# A nanobody against Rho termination protein, change by change

Target, Rho termination protein from Desulfovibrionaceae (possibly a single domain): MSEEVKEISFEELELTKPLEKMTTKELRELCIAKLPMITGASGKDKDEIVAAIKELFGIEDEVTVSPYKQQIAELKKQIRALRADKEKVEERVVRDRIRRKINKLKKRTRKLAKTA

Starting nanobody: QVQLQESGGGLVQAGGSLRLSCAASGNFPRIISYGWYRQAPGKEREFVAGIAGLTTTDYADSVKGRFTISRDNAKNTVYLQMNSLKPEDTAVYYCAVAFRVALGPNANWDYWGQGTQVTVSS

Backbone model:
Amino acid sequence: MSEEVKEISFEELELTKPLEKMTTKELRELCIAKLPMITGASGKDKDEIVAAIKELFGIEDEVTVSPYKQQIAELKKQIRALRADKEKVEERVVRDRIRRKINKLKKRTRKLAKTA
Amino acid sequence: QVQLQESGGGLVQAGGSLRLSCAASGNFPRIISYGWYRQAPGKEREFVAGIAGLTTTDYADSVKGRFTISRDNAKNTVYLQMNSLKPEDTAVYYCAVAFRVALGPNANWDYWGQGTQVTVSS
């Protein structure tokens, strides 16, 4: 089954407010009505839908005024990856090494959150 | 208006590589989609590759695995990396832009470049 791309400009979305101010329900309805190429909108939260729309229209967020927010998000991503790795490992020494690495990243995340 | 300038074409032996560039200049809204097409002598223009938004790409079957489309938004430039070139790839290559989501062989483009010749000798 070939996925068809609906040709649409950003203006044709006819937004009455910024994407960031739309509710999840409004964003899902927008995707169903005008952006069918964005699949799985019903399973996405608001931030995921907004990001998918921005990616589709080539909208790159300008440098945020909070560079620590990006760093915190990246650290949390690394923590999730390490927790997944730890779940796969039975060897106590290896699990302890992974746990200590997680704790280091948690400490760094808290430090960045305080300075933000 | 948009002016599109292709570069990077030329003569190359089979098995070689070329990288095409297409830079957009002028006064225009955000470019959302880019495409590459080619036209060999005596043949119709055909789709080669497209990119919509930041990461959504499509390729003609004849070039999959050999060609890669990419973009640099800061420079309003699209690239076509062409590897493992064959004599059948000989054509004039055209870039195209759209100010809307557009992808695939039947996409509608707002502006086209003038083309750059690629010649692959055996």
């Amino acid at each position: 089954m070939s996925e068809e791309v609906k040709e649409i400009s950003f203006e044709e979305l006819e937004l009455t407010k910024p994407l960031e101010k739309m509710t999840t329900k409004e964003l899902r309805e927008l995707c169903i009505a005008k952006l069918p190429m964005i699949t799985g909108a019903s399973g996405k939260d608001k931030d995921e839908i907004v990001a998918a729309i921005k990616e589709l229209f080539g909208i790159e967020d300008e440098v945020t005024v909070s560079p620590y927010k990006q760093q915190i998000a990246e650290l949390k991503k690394q923590i999730r990856a390490l927790r997944a790795d730890k779940e796969k490992v039975e060897e106590r020494v290896v699990r302890d090494r992974i746990r200590r690495k997680i704790n280091k990243l948690k400490k760094r995340t808290r430090k960045l959150a305080k300075t933000a | 208006q948009v002016q599109l300038q292709e570069s990077g074409g030329g003569l190359v032996q089979a098995g070689g590589s070329l990288r095409l560039s297409c830079a957009a200049s002028g006064n225009f809204p955000r470019i959302i989609s880019y495409g590459w097409y080619r036209q060999a002598p005596g043949k119709e223009r055909e789709f080669v590759a497209g990119i919509a938004g930041l990461t959504t790409t499509d390729y003609a079957d004849s070039v999959k695995g050999r060609f890669t489309i990419s973009r640099d938004n800061a420079k309003n430039t699209v690239y076509l990396q062409m590897n493992s070139l064959k004599p059948e790839d000989t054509a004039v290559y055209y870039c195209a832009v759209a100010f809307r989501v557009a992808l695939g062989p039947n996409a509608n483009w707002d502006y086209w470049g003038q083309g750059t010749q690629v010649t692959v000798s055996s």

The site joined two stretches of the target. The binder's CDR3 lay along a loop running from V5 to S9, pairing with the backbone of I8 and engaging the acidic E7. Its CDR1 and CDR2 met a helix end formed by target E55, L56 and F57, and the loop beyond it. Residues are numbered sequentially along each chain, without an antibody numbering scheme.

All structures and binding outcomes described here were predicted by computation, and none was measured.

## 1. R to G at position 100

In the starting design, R100 of CDR3 lay against target E7, I8 and S9 and formed a salt bridge with E7. Predicted affinity fell with glycine, and the parent was kept. The mutant could not be placed reliably on the target, probably because glycine supplied neither the positive charge nor the long side chain that had covered the loop.

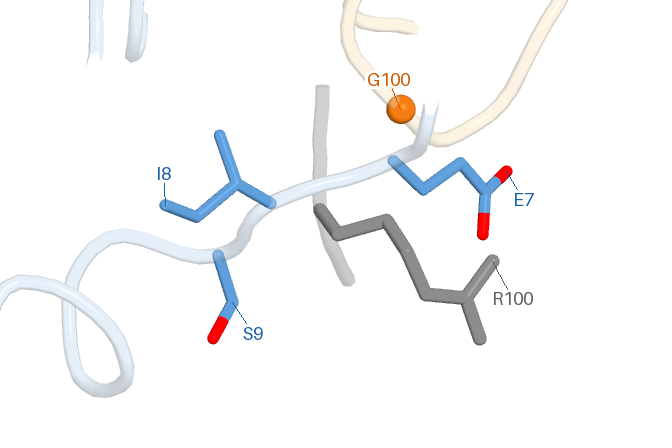
R to G at position 100, with the old side chain in gray, the new residue in orange and target E7, I8 and S9 in blue. Dashes in these pictures mark polar contacts in a single prediction; only those that persist from model to model count as bonds in the text.

## 2. A to G at position 107

A107 of CDR3 only grazed target E7. The glycine mutant was a poorer predicted binder and was set aside. It had no well-defined binding mode, which so slight a contact hardly explained; glycine may have made the loop too flexible.

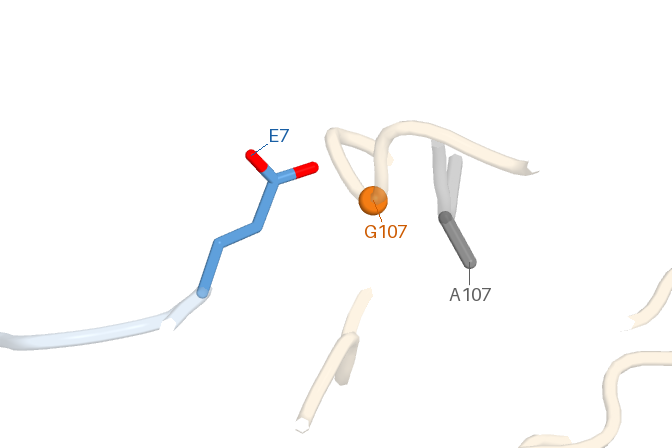
A to G at position 107, beside target E7.

## 3. A to F at position 52

A52 of CDR2 made marginal contact with target L56. With phenylalanine, the modelled interaction became much stronger, and this mutant became the parent.

F52 itself had no persistent contact with the target. The binder shifted, however, so that its R30 rested on target F10 and gained a backbone hydrogen bond to E11, while its L54 reached target I59. The ring probably acted indirectly, by altering how the binding loops were presented.

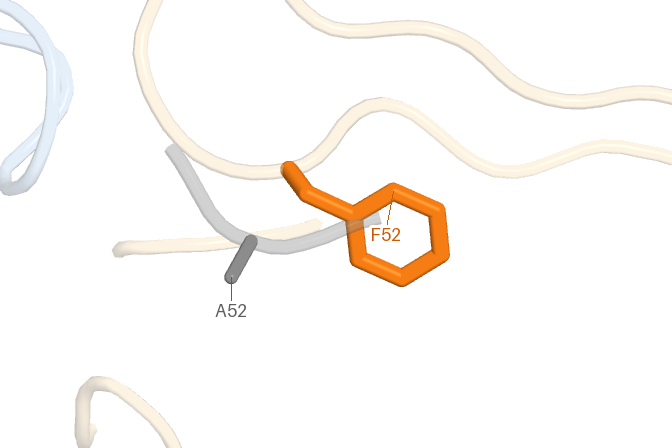
A to F at position 52, with no target residue near enough to be drawn.

## 4. A to V at position 102

A102 of CDR3 brushed target K6 and E7. In this parent, valine was predicted to be very harmful, and the mutant was dropped. No dependable model of the complex emerged, and alanine's faint contacts did not explain why.

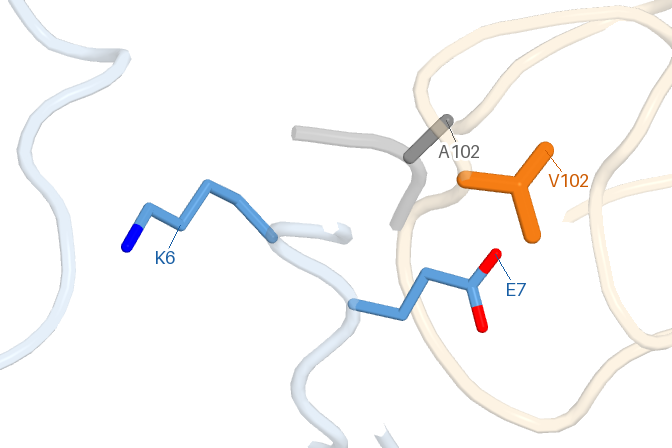
A to V at position 102, beside target K6 and E7.

## 5. T to G at position 55

The binder's T55, in CDR2, sat against target E55 and hydrogen-bonded to it through both backbone and side chain. Predicted affinity fell sharply with glycine, so threonine stayed. The mutant's position on the target was uncertain. Removing the side chain probably cost both its packing and its polar contact, and may also have loosened the loop.

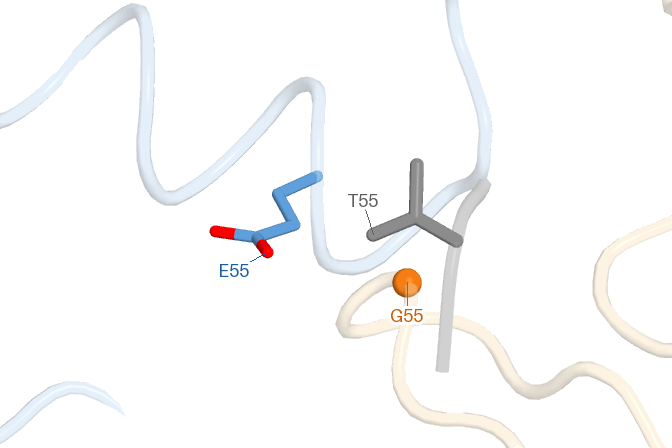
T to G at position 55, beside target E55.

## 6. N to R at position 108

N108 of CDR3 touched target E7 and held it with backbone and side-chain hydrogen bonds. Arginine left predicted affinity about the same and was not carried forward. R108 still lay against E7, with a salt bridge replacing the hydrogen bonds, while the binder's R30 lost its packing on target F10. One way of engaging the carboxylate seemed roughly to offset the other.

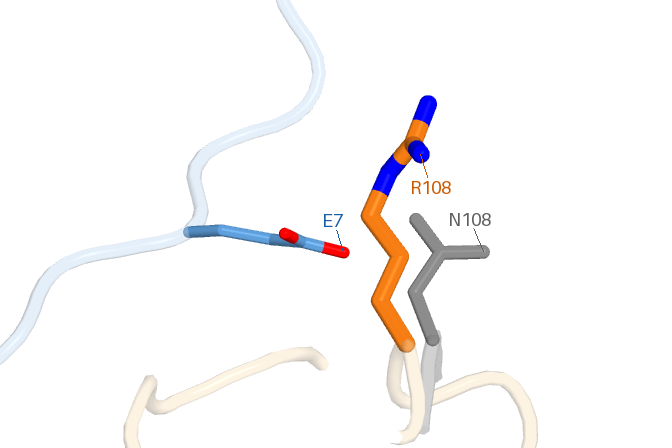
N to R at position 108, beside target E7.

## 7. R to F at position 30

R30 of CDR1 contacted target F10, F57 and I59 and made a backbone hydrogen bond to E11. Phenylalanine was predicted to be neither helpful nor harmful, and the parent remained. The binder docked differently, with F30 against target V94 and R97, outside the original site. The tie therefore said little about whether a ring could do arginine's job in the same place.

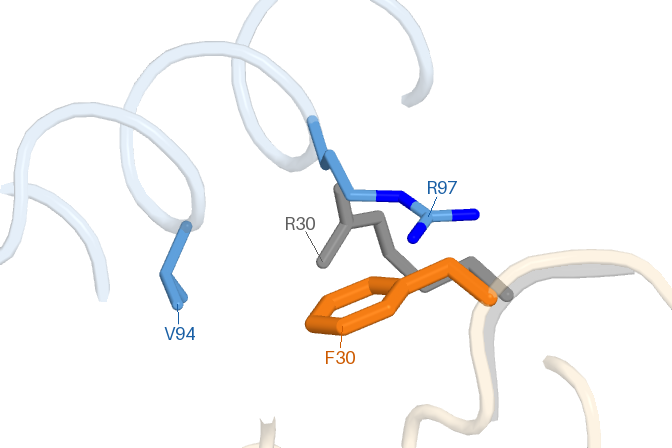
R to F at position 30, near target V94 and R97, with the earlier binder superimposed on the mutant's pose.

## 8. L to H at position 54, R to N at position 100, N to W at position 108

The binder's L54 paired with the backbone of target E55 and touched E55, G58, I59 and E60. Its R100 lay along target E7 to S9, and both R100 and N108 made polar contacts with E7.

Together the changes were expected to reduce affinity greatly, and none was kept. The mutant found no convincing placement. Disturbing both partners of E7 was a plausible cause, but the effects of the three changes could not be separated.

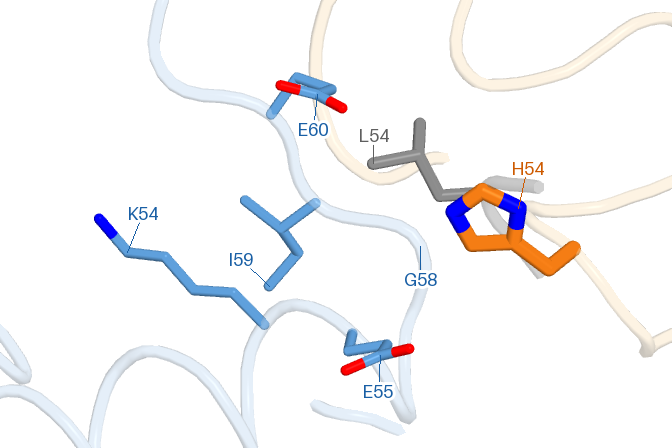
L to H at position 54, among target K54, E55, G58, I59 and E60.

## 9. G to D at position 53, R to E at position 100, L to H at position 103

G53 of CDR2 skimmed target E55, L56 and G58. In CDR3, R100 formed its salt bridge with target E7, while L103 lay on target V5, K6 and M37 and paired with the K6 backbone.

This mutant was a far poorer predicted binder and was discarded. Its binding geometry was unresolved. New carboxylates near target glutamates may have been repelled, and histidine may have suited leucine's largely nonpolar surroundings poorly, though no single change could be blamed.

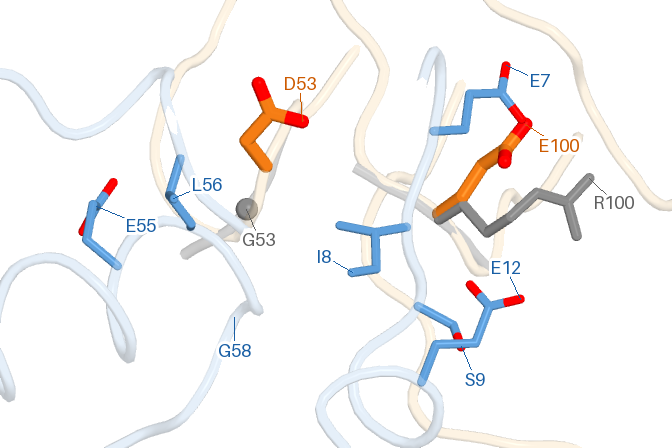
R to E at position 100 and G to D at position 53, overlaid on the earlier design's pose, with target E7, I8, S9, E12, E55, L56 and G58.

## 10. L to F at position 54, A to V at position 102, G to E at position 104

The binder's L54 was backbone-paired with target E55 and also touched G58, I59 and E60. In CDR3, A102 lightly met target K6 and E7, and G104 had no lasting contact. Predicted affinity rose, and all three changes passed into the new parent.

The binder shifted. F54 now paired with the backbone of target L56 and lay on L56, F57 and G58, a nonpolar patch suited to a ring. E104 rested against target K6, while V102 only grazed K6, E7 and M37. The binder's R30 gave up its contacts with target F10, E11 and I59 to hydrogen-bond to the backbones of F57 and G58, and its T56 reached target M37.

No one change could be credited. Valine at position 102 had been very harmful alone in the predictions, so its effect apparently depended on the accompanying changes.

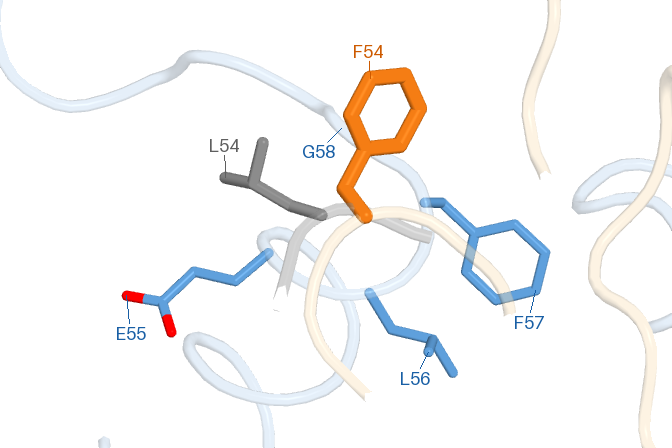
L to F at position 54, near target E55, L56, F57 and G58, with the earlier binder superimposed on the mutant's pose.

## 11. T to V at position 55

The binder's T55 now rested on target E55 and L56. The modelled interaction got weaker with valine, and threonine was retained. V55 kept the contact with E55 but lost L56. Since the two side chains are similar in size, threonine's hydroxyl may have suited the acidic neighbor better than a methyl group did.

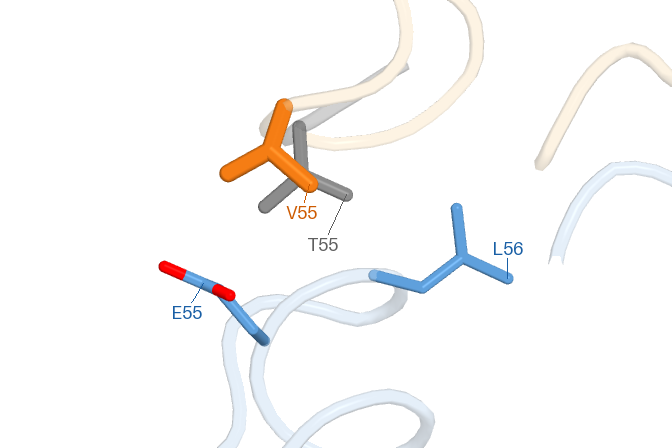
T to V at position 55, beside target E55 and L56.

## 12. V to N at position 101

V101 of CDR3 linked the two parts of the site, pairing with the backbone of target I8 while touching L56 and F57. Asparagine caused a large fall in predicted affinity and was not adopted. The complex could no longer be modelled with confidence. A polar amide was probably costly to bury against leucine and phenylalanine side chains, which offer it no hydrogen-bond partners.

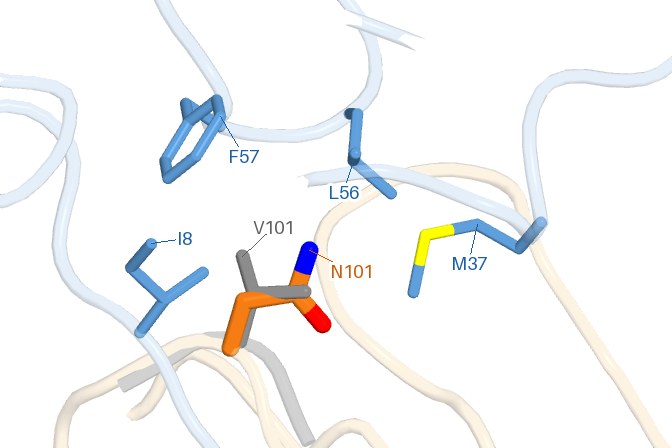
V to N at position 101, overlaid on the earlier design's pose, with target I8, M37, L56 and F57.

## 13. R to K at position 100

The binder's R100 lay along target E7, I8 and S9, hydrogen-bonded to the E7 backbone and formed salt bridges with E7 and E12. Lysine was expected to enhance affinity, and this mutant became the parent.

K100 kept the packing and the bridge to E12, and now also lay against E12, but it lost the polar bonds to E7. The contacts alone did not account for the gain. The slimmer side chain may have fitted better while preserving the positive charge.

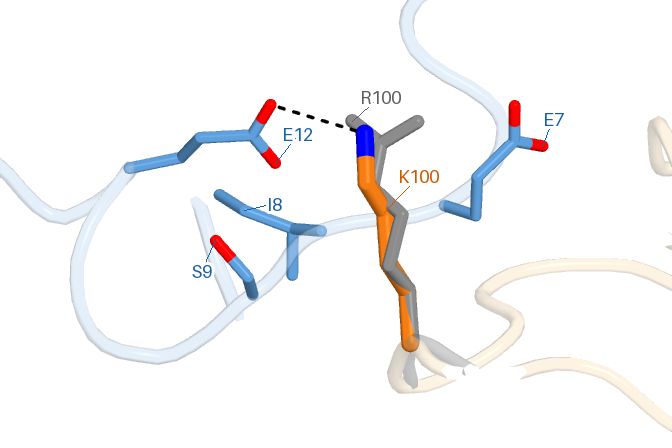
R to K at position 100, beside target E7, I8, S9 and E12.

## 14. G to Y at position 53

G53 of CDR2 made only glancing contact with target L56. Tyrosine gave a much poorer predicted binder, so glycine stayed. No reliable bound arrangement was found. There may have been too little room for the ring, or the loop may have needed a backbone shape that glycine adopts most easily.

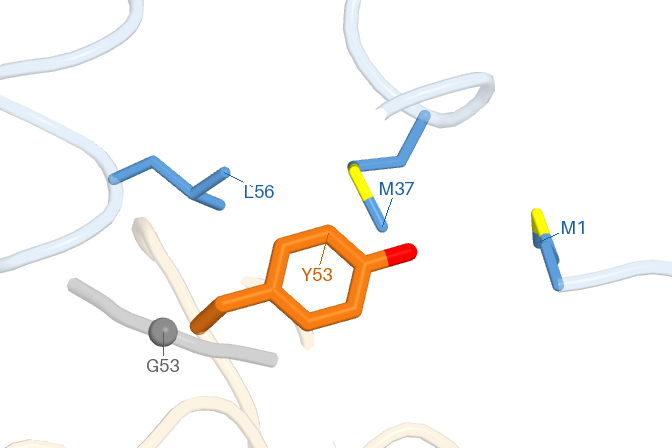
G to Y at position 53, near target M1, M37 and L56.

## 15. F to R at position 54

The binder's F54 covered target L56, F57 and G58 and paired with the L56 backbone. With arginine the modelled interaction became far weaker, and the parent was kept.

The binder shifted, and R54 made a backbone pairing and a salt bridge with target E55 while touching G58 and I59. Some earlier contacts returned, including the binder's R30 on target F10 and its I32 on F57. However, R30 lost its bond to target G58, T56 left target M37, and L103 lost its pairing with target K6. The new salt bridge apparently could not repay these losses and that of the aromatic packing.

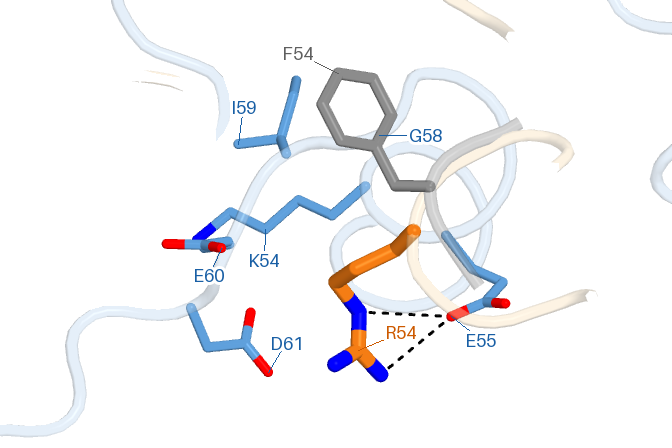
F to R at position 54, near target K54, E55, G58, I59, E60 and D61, with the earlier binder superimposed on the mutant's pose.

## 16. L to F at position 103

L103 of CDR3 nestled among target V5, K6, E7, I8 and M37 and paired with the K6 backbone. Phenylalanine was predicted to be very harmful, and leucine remained. The mutant had no clear placement on the target. Although also hydrophobic, the larger, rigid ring probably could not fit the space that leucine filled.

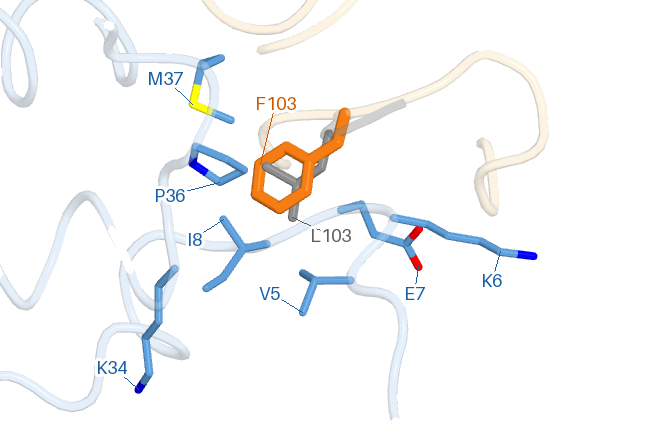
L to F at position 103, among target V5, K6, E7, I8, K34, P36 and M37.

## The resulting design

The best design overall was mutant 13: QVQLQESGGGLVQAGGSLRLSCAASGNFPRIISYGWYRQAPGKEREFVAGIFGFTTTDYADSVKGRFTISRDNAKNTVYLQMNSLKPEDTAVYYCAVAFKVVLEPNANWDYWGQGTQVTVSS

It carried F52, F54, K100, V102 and E104 and was a far better predicted binder than the start, although its interface was modelled with only moderate confidence.

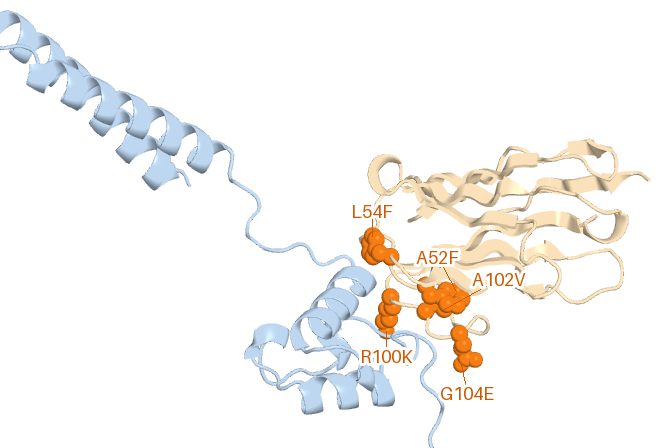
The whole final complex, with the target in pale blue, the binder in pale orange and the side chains that differ from the start as orange spheres.

## What the target wants from a binder

The predictions favored a CDR3 that paired with the backbone of target K6 and I8 and supplied aliphatic side chains: valine at position 101 against target L56 and F57, and leucine at 103 against V5, I8 and M37. Position 100 did best with a positive charge near target E7 and E12, lysine ahead of arginine. At 108, asparagine and arginine served about equally as partners for E7.

In CDR2, they favored phenylalanine at 52, apparently for an indirect role, glycine at 53 and threonine at 55. Phenylalanine at 54 covered the nonpolar helix end, though its advantage over leucine was seen only alongside V102 and E104.

The predictions argued against glycine at binder positions 55, 100 and 107, valine at 55, large rings at 53 and 103, and a polar amide at 101. They also disfavored arginine at 54, where a salt bridge came at the expense of the surrounding fit.